# Designing a minibinder for Nocardia Lsr2

The target is Lsr2, a DNA-binding protein, here from Nocardia. The site lies mainly on two helical stretches toward its C-terminus, which offer a mix of small, aromatic and charged side chains.

Target sequence: MAHRVLVTRVDDLDGESTADETVVFGLDGATYEIDLSAANAARLREQVEQWAERARKVRRTATSVRKPTTMTAVQSTAARQWARENGVTVSARGRVPGEVLRAYLDAGRSAAD

The 74-residue starting binder: SYADAVVDEVVRRVERLIERYDPSEEEVLNYTWMNLWNVMAERGLSGLSNEEVKRLFRRALARARAILARARAQ

This is the structural model for those sequences.
Amino acid sequence: MAHRVLVTRVDDLDGESTADETVVFGLDGATYEIDLSAANAARLREQVEQWAERARKVRRTATSVRKPTTMTAVQSTAARQWARENGVTVSARGRVPGEVLRAYLDAGRSAAD
Amino acid sequence: SYADAVVDEVVRRVERLIERYDPSEEEVLNYTWMNLWNVMAERGLSGLSNEEVKRLFRRALARARAILARARAQ
């Protein structure tokens, strides 16, 4: 008889529900990830909003939080697709060469002008 | 239309990044460009002319810049 193993994530808060999403949050400079059911994720967001309603809103400046603008895996996906559509040879896997990433970013700057 | 759907999704993604990171105008440009290519790839859109890509990009960028300006005014 064949065996099949299903791996599901369990909600970190209640330890029983199926986790439907991962929520990232920060407090006092610490960053946390928590796997939650959709219901618990919605509840967390609602609870945070209750605090935010009473809090003084602070305009954030550029902080140490890593921004997904350059030199990230997300940029690599976009840059690779751009290269394919523009006839630039790039491997299907691995790191996108820096000159390709620069050309991709320069193309975006040019398209805006 | 496909153009409207693509632009809407790109703007939605960039709006979330604006809320989280309070980026510069240049970073918003880069976010918009990145998400345009990601959304097009996810939807299997290829072979668009340079002019059509630029048109989509400028539509999404204009909306993203308005969102940034509104967030900064608060």

All structures and effects here come from computer predictions, and none has experimental confirmation. Each design mutates the best design so far and is compared with it.

## D22E + E26D

The binder's loop residue Asp22 forms a salt bridge with the target's Arg59, and Glu26, in binder helix 2, forms another with target Arg109. What impact does D22E + E26D have on binding strength?

Predicted strength is about the same, so the starting design stays. The binder shifts, and Asp26 keeps its bridge while Glu22 only grazes target Lys67. The Arg59 bridge may be dispensable.

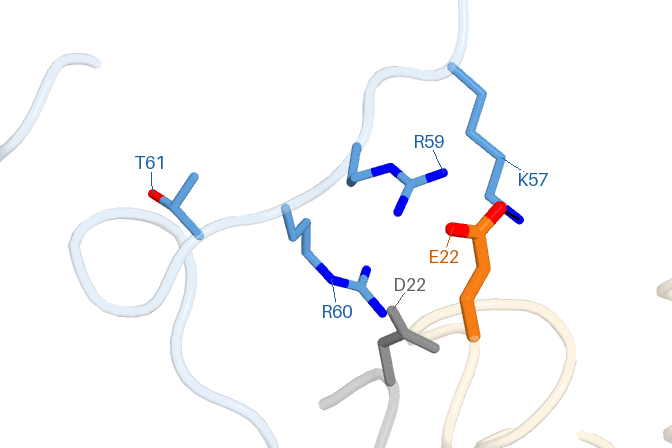
D22E near target Arg59 and Arg60, with the old side chain gray, the new one orange and target residues blue. In every panel, a dashed line is a polar contact in that particular model; the discussion ignores those that don't recur across predictions.

## W33I + F57Y

Trp33, in helix 2, lies against the target's Tyr104, Ala107, Gly108 and Ala111 and hydrogen-bonds to the Tyr104 backbone. Phe57, in helix 3, touches target Ala111 and Ala112. How does W33I + F57Y change affinity?

Predicted affinity falls sharply, and no reliable binding arrangement emerges. Isoleucine lacks tryptophan's broad ring and hydrogen-bond donor, while tyrosine brings a hydroxyl to a nonpolar contact. Either could be responsible.

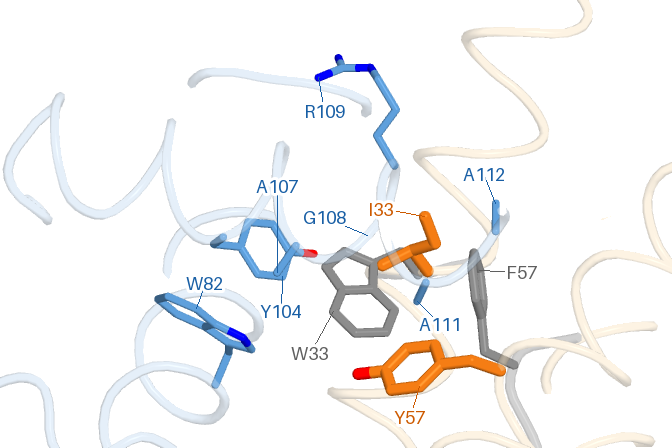
W33I + F57Y overlaid on the earlier pose, near target Tyr104, Gly108, Ala111 and Ala112.

## M40K + K54R

Met40, in helix 2, has no lasting target contact, and Lys54, in helix 3, rests on target Ala111. Is M40K + K54R likely to gain or lose affinity?

It is predicted to gain and becomes the best design so far. Lys40 forms a salt bridge with target Glu85, which loses its hydrogen bond to the binder's Gly47 backbone. Arg54 hydrogen-bonds to the backbone of target Ala111 and Asp113. Both plausibly help, since lysine complements the acid and arginine can donate to several backbone oxygens.

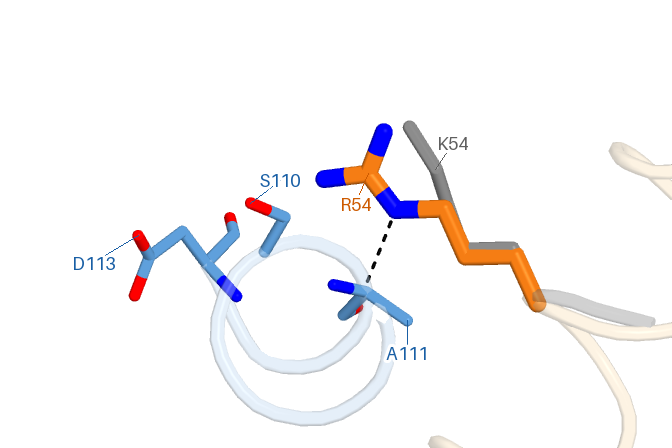
K54R beside target Ser110, Ala111 and Asp113.

## N38F + L61W

Asn38, in helix 2, now only brushes target Val74, Thr77 and Ala78, and Leu61, in helix 3, brushes target Ala112. What does N38F + L61W do to binding strength?

Modelled strength decreases, and the pair is dropped. Both rings settle against those same residues, but the binder's Trp33, Trp37 and Ala41 lose contacts. The added bulk may disturb neighboring packing.

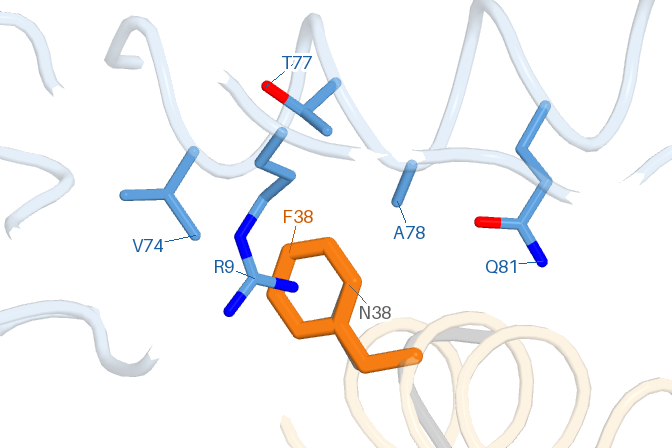
N38F near target Val74, Thr77 and Ala78.

## N38F + V39L

Asn38 still meets the target lightly, and its neighbor Val39 makes no stable contact with it. How does N38F + V39L change affinity?

The prediction is a rise, and both mutations are kept. Phe38 covers target Val74 and Thr77, and the binder's Trp37 gains contact with target Tyr104, while Leu39 stays off the interface. A ring probably suits the methyl groups of this patch. The contrast with the previous design casts suspicion on Trp61, although Leu39 could contribute indirectly.

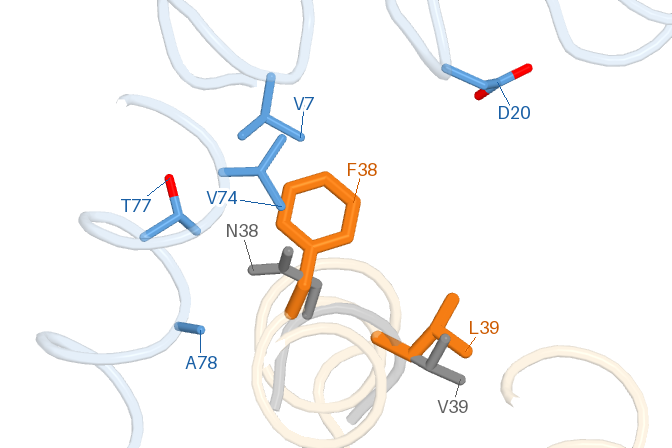
N38F + V39L with target Val74, Thr77 and Ala78.

## L17V + R54P

Leu17, in helix 1, has no regular target partner, while Arg54 lies against target Ala111. Should L17V + R54P gain or lose affinity?

A large loss is predicted. Val17 remains uninvolved, and Pro54 hardly reaches Ala111. Proline may distort helix 3, and the smaller valine could loosen the binder's own packing.

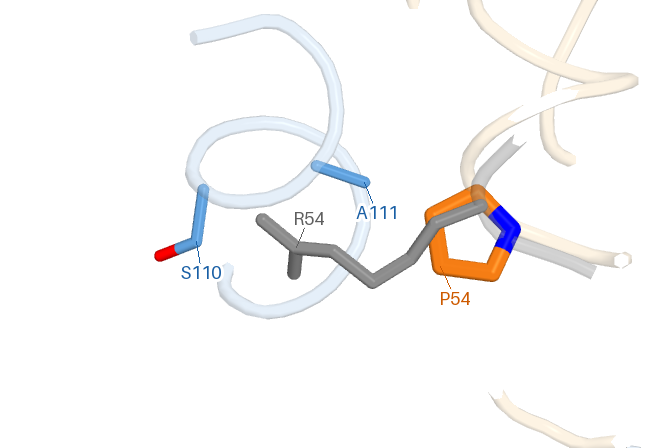
R54P beside target Ser110 and Ala111.

## W33F + K40L

Trp33 holds its hydrogen bond and packing around target Tyr104, and Lys40 pairs with target Glu85. What is the effect of W33F + K40L on binding strength?

Computed strength drops steeply, and the binder cannot be placed with confidence. Neither replacement can make its predecessor's polar interaction, which may explain the drop.

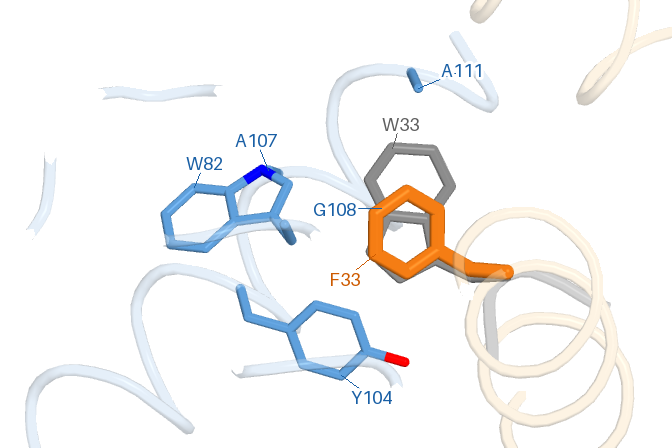
W33F overlaid on the earlier pose, near target Trp82, Tyr104, Gly108 and Ala111.

## A41V + R54W

Ala41, in helix 2, sits against target Gln81, and Arg54 against target Ala111. How does affinity respond to A41V + R54W?

It is expected to fall greatly, with no dependable pose. Branched valine may crowd Gln81, or tryptophan may fit poorly where a flexible, positive side chain lay.

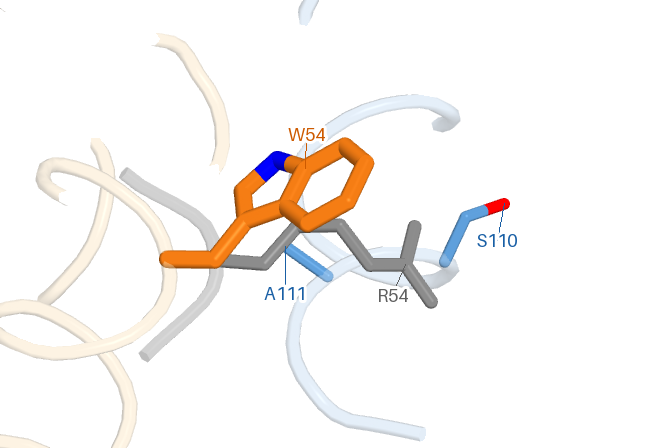
R54W near target Ser110 and Ala111.

## A3S + E27D

Ala3, in helix 1, lies outside the interface, while Glu27, in helix 2, forms a salt bridge with target Lys67. Is A3S + E27D likely to gain or lose affinity?

It gains in the prediction and becomes the best design so far. The binder repositions, and neither new residue keeps a target contact. The contacts do not explain the improvement, but the Lys67 bridge appears unnecessary.

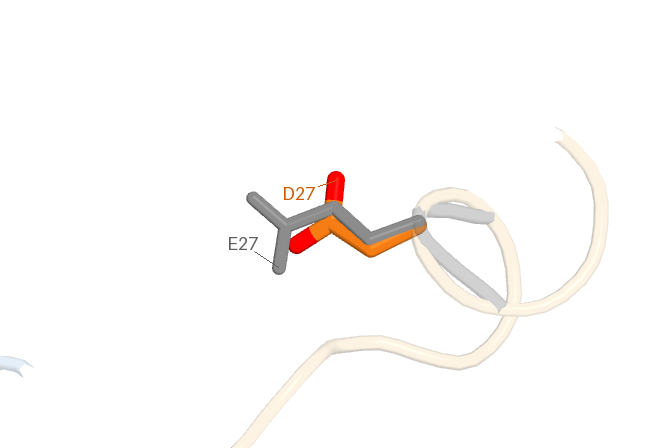
E27D, with no target residue close enough to draw.

## F38E + R43Y

Phe38 covers target Val74 and Thr77, while Arg43, in helix 2, has no stable target contact. What impact does F38E + R43Y have on binding strength?

Predicted strength decreases greatly. The pose moves, Glu38 only skims target Ala78, and Tyr43 finds no partner. The binder's Met34, Trp37 and Ala41 also lose contacts, though Met34 gains others. A charge probably suits this largely nonpolar patch poorly.

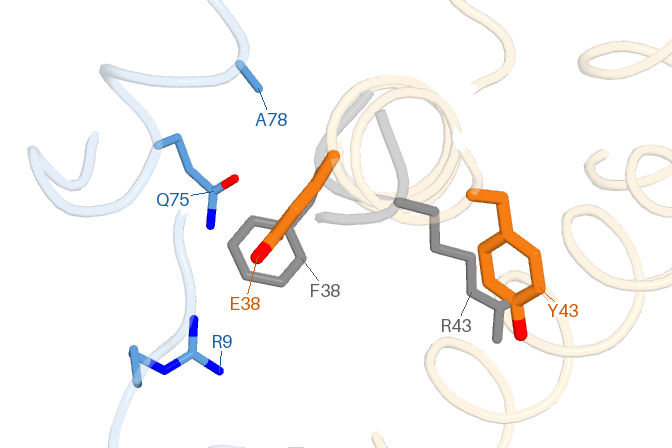
F38E + R43Y with target Arg9, Gln75 and Ala78.

## D22V + W33F

Asp22 no longer holds a target contact, whereas Trp33 still packs against and hydrogen-bonds to target Tyr104. How does D22V + W33F change affinity?

Modelled affinity is far lower. In a shifted pose, Phe33 touches target Tyr104, Ala107 and Gly108 but loses Ala111 and the hydrogen bond. Val22 makes no contact, and Lys40 is retained this time, so the likeliest cause is losing tryptophan's larger ring and its NH.

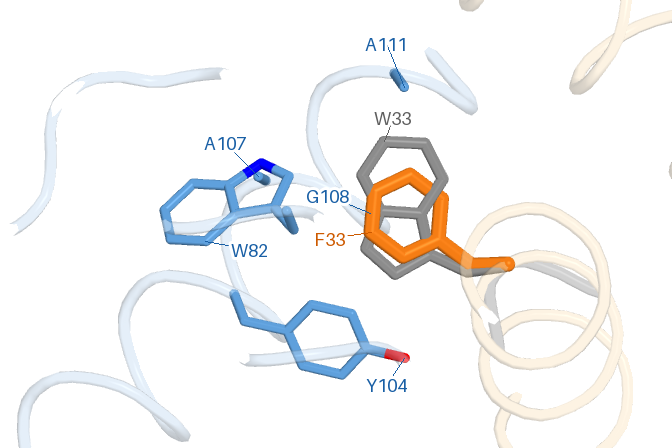
W33F among target Tyr104, Ala107, Gly108 and Ala111.

## W37R + K40L

Trp37, in helix 2, nestles among target Ala78, Gln81, Trp82, Glu85 and Tyr104, and Lys40 bridges to Glu85. Would W37R + K40L gain or lose affinity?

The computed loss is large, and no credible pose remains. Arginine could in principle pair with Glu85, but probably cannot replace a broad ring between the target's helices. Removing Lys40 may add to the damage.

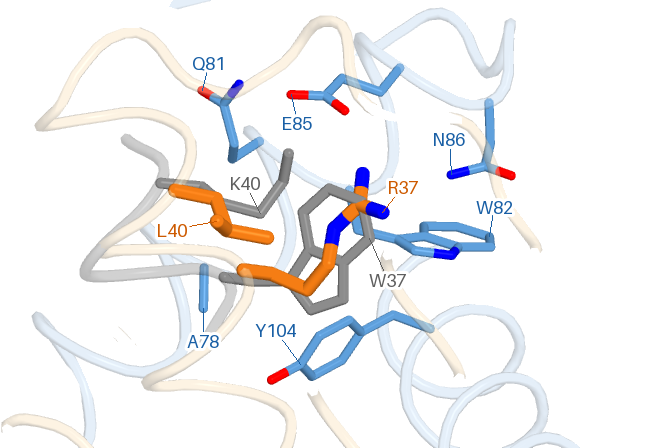
W37R + K40L overlaid on the earlier pose, near target Gln81, Trp82, Glu85 and Tyr104.

## E26D + R58H

Glu26 pairs with target Arg109, and Arg58, in helix 3, hydrogen-bonds to the backbone of target Ala111 and Asp113. What does E26D + R58H do to binding strength?

Predicted strength hardly changes, and the pair is not kept. The binder shifts and Asp26 loses the bridge, while His58 bonds to Ala111 and touches Ala112. The binder's Arg54 also gains a bond to Ala111, perhaps compensating.

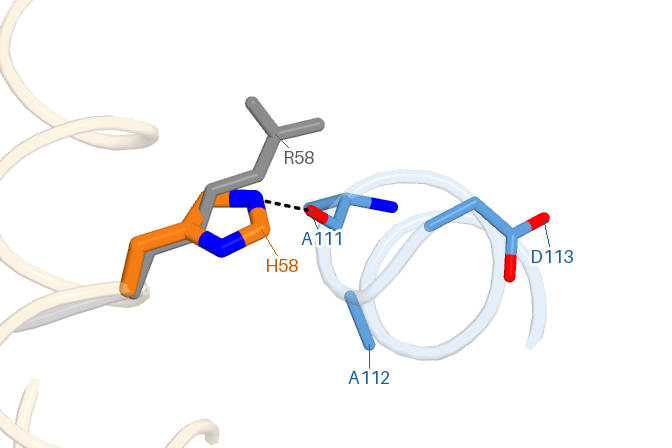
R58H beside target Ala111, Ala112 and Asp113.

## Y21F + F38M

The loop residue Tyr21 rests on target Met71, and Phe38 on target Val74 and Thr77. How does Y21F + F38M alter affinity?

It lowers predicted affinity. The pose changes, and Phe21 leaves Met71 to graze target Arg60, while Met38 keeps both partners. The lost Met71 contact could be the cost, or flexible methionine may pack less well than a ring.

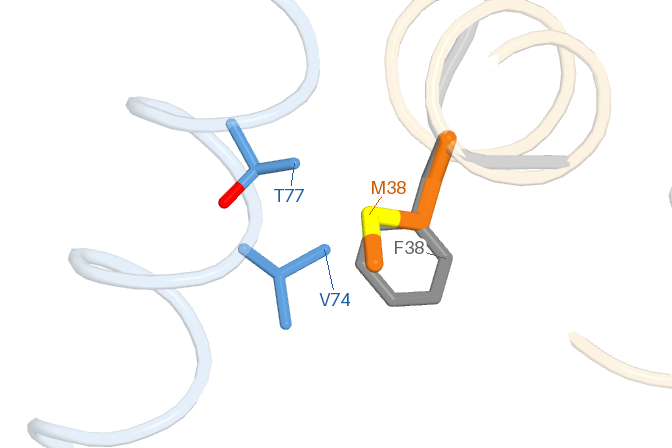
F38M against target Val74 and Thr77.

## E26I + L45N

Glu26 bridges to target Arg109, and the loop residue Leu45 just brushes target Glu85. Is E26I + L45N likely to gain or lose affinity?

Likely neither: modelled affinity holds, and the best design so far stays. Ile26 and Asn45 only graze those partners, and the binder's Arg58 loses its bond to target Asp113. The Arg109 bridge seems to add little, perhaps because water competes for exposed charges.

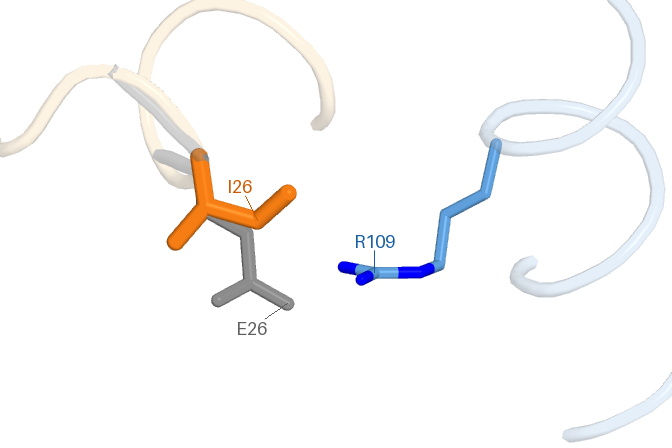
E26I near target Arg109.

## L17A + L29Y

Leu17 now lightly touches target Met71, and Leu29, in helix 2, lies against target Arg109 and Ala112. What impact does L17A + L29Y have on binding strength?

Computed strength falls heavily, leaving no trustworthy pose. Tyrosine may be too large for this spot, or alanine may leave a cavity within the binder.

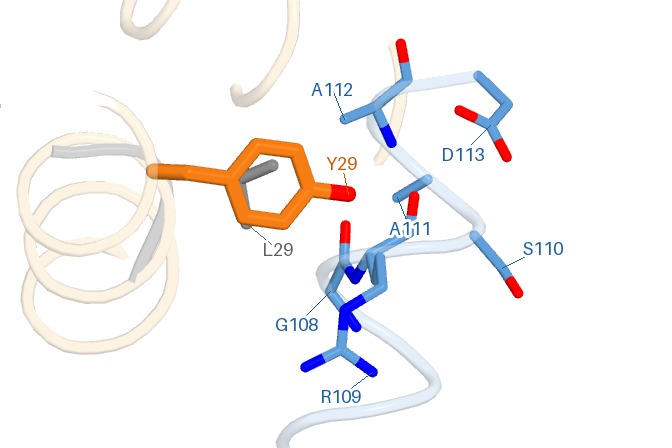
L29Y overlaid on the earlier pose, near target Gly108, Arg109 and Ala112.

## L29I + L45Y

Leu29 touches both Arg109 and Ala112 of the target, while Leu45 skims target Glu85. How does L29I + L45Y change affinity?

Affinity is expected to decline. The binder moves, Ile29 retains only Ala112, and Tyr45 has no lasting contact. Leucine's shape may fit better than its isomer's, though Tyr45 could share the blame.

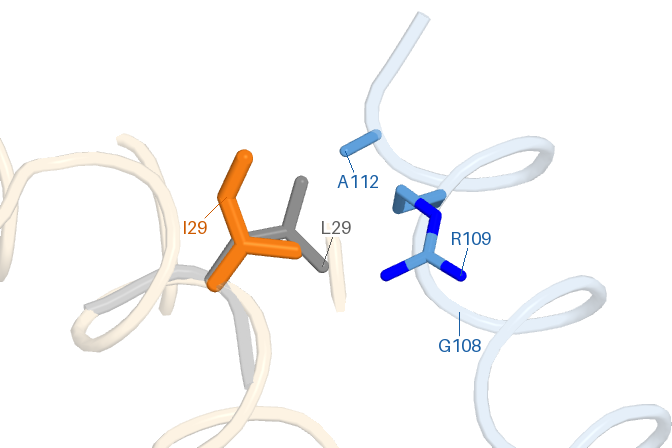
L29I beside target Gly108, Arg109 and Ala112.

## L45I + R58S

Leu45 sits at the fringe of target Glu85, and Arg58 bonds to the backbone of target Ala111 and Asp113. Should L45I + R58S gain or lose affinity?

Predicted affinity stays about level, and the pair is not adopted. Ile45 brushes target Gln81 and Glu85, and Ser58 barely reaches Ala111. Arg58's hydrogen bonds therefore look expendable.

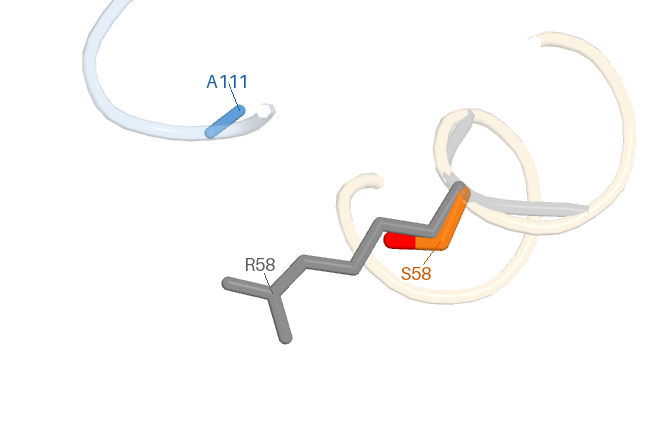
R58S near target Ala111.

## What this target wants from a binder

The best design overall carries A3S + E27D + N38F + V39L + M40K + K54R. It is predicted to bind far better than the start, with a confidently modelled interface.

Its sequence: SYSDAVVDEVVRRVERLIERYDPSEEDVLNYTWMNLWFLKAERGLSGLSNEEVRRLFRRALARARAILARARAQ

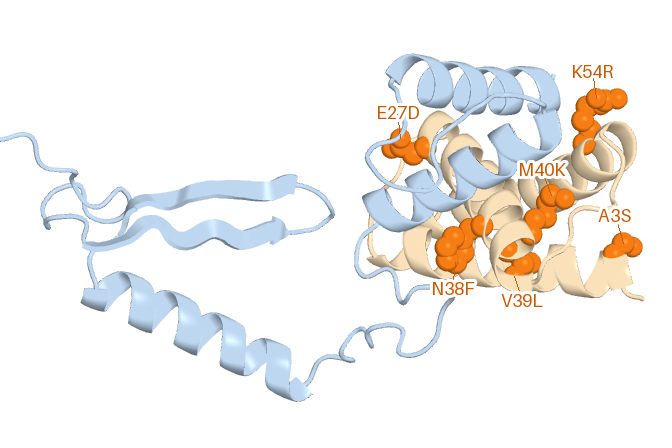
The whole final complex, with the target pale blue, the binder pale orange and side chains that differ from the start as orange spheres.

The predictions favor an interface carried by binder helix 2. Trp33 supplies a broad ring and a hydrogen bond to the target's Tyr104 backbone, and Trp37 fills the space by target Trp82. Around them, the favored designs have phenylalanine at 38 over target Val74 and Thr77, methionine at 34 by target Met71, leucine at 29 by target Arg109 and a small alanine at 41. Lys40 complements target Glu85. In helix 3, a flexible, positive Arg54 and nonpolar Phe57 and Leu61 cover target Ala111 and Ala112.

Binder positions 26 and 58 appear tolerant, as does 45 for asparagine or isoleucine. The predictions argue against replacing either interface tryptophan, placing an acid at 38, putting proline or tryptophan at 54, adding bulk at 29 or 61, or shrinking Leu17. Because the mutations come in pairs, these preferences for single positions remain inferences.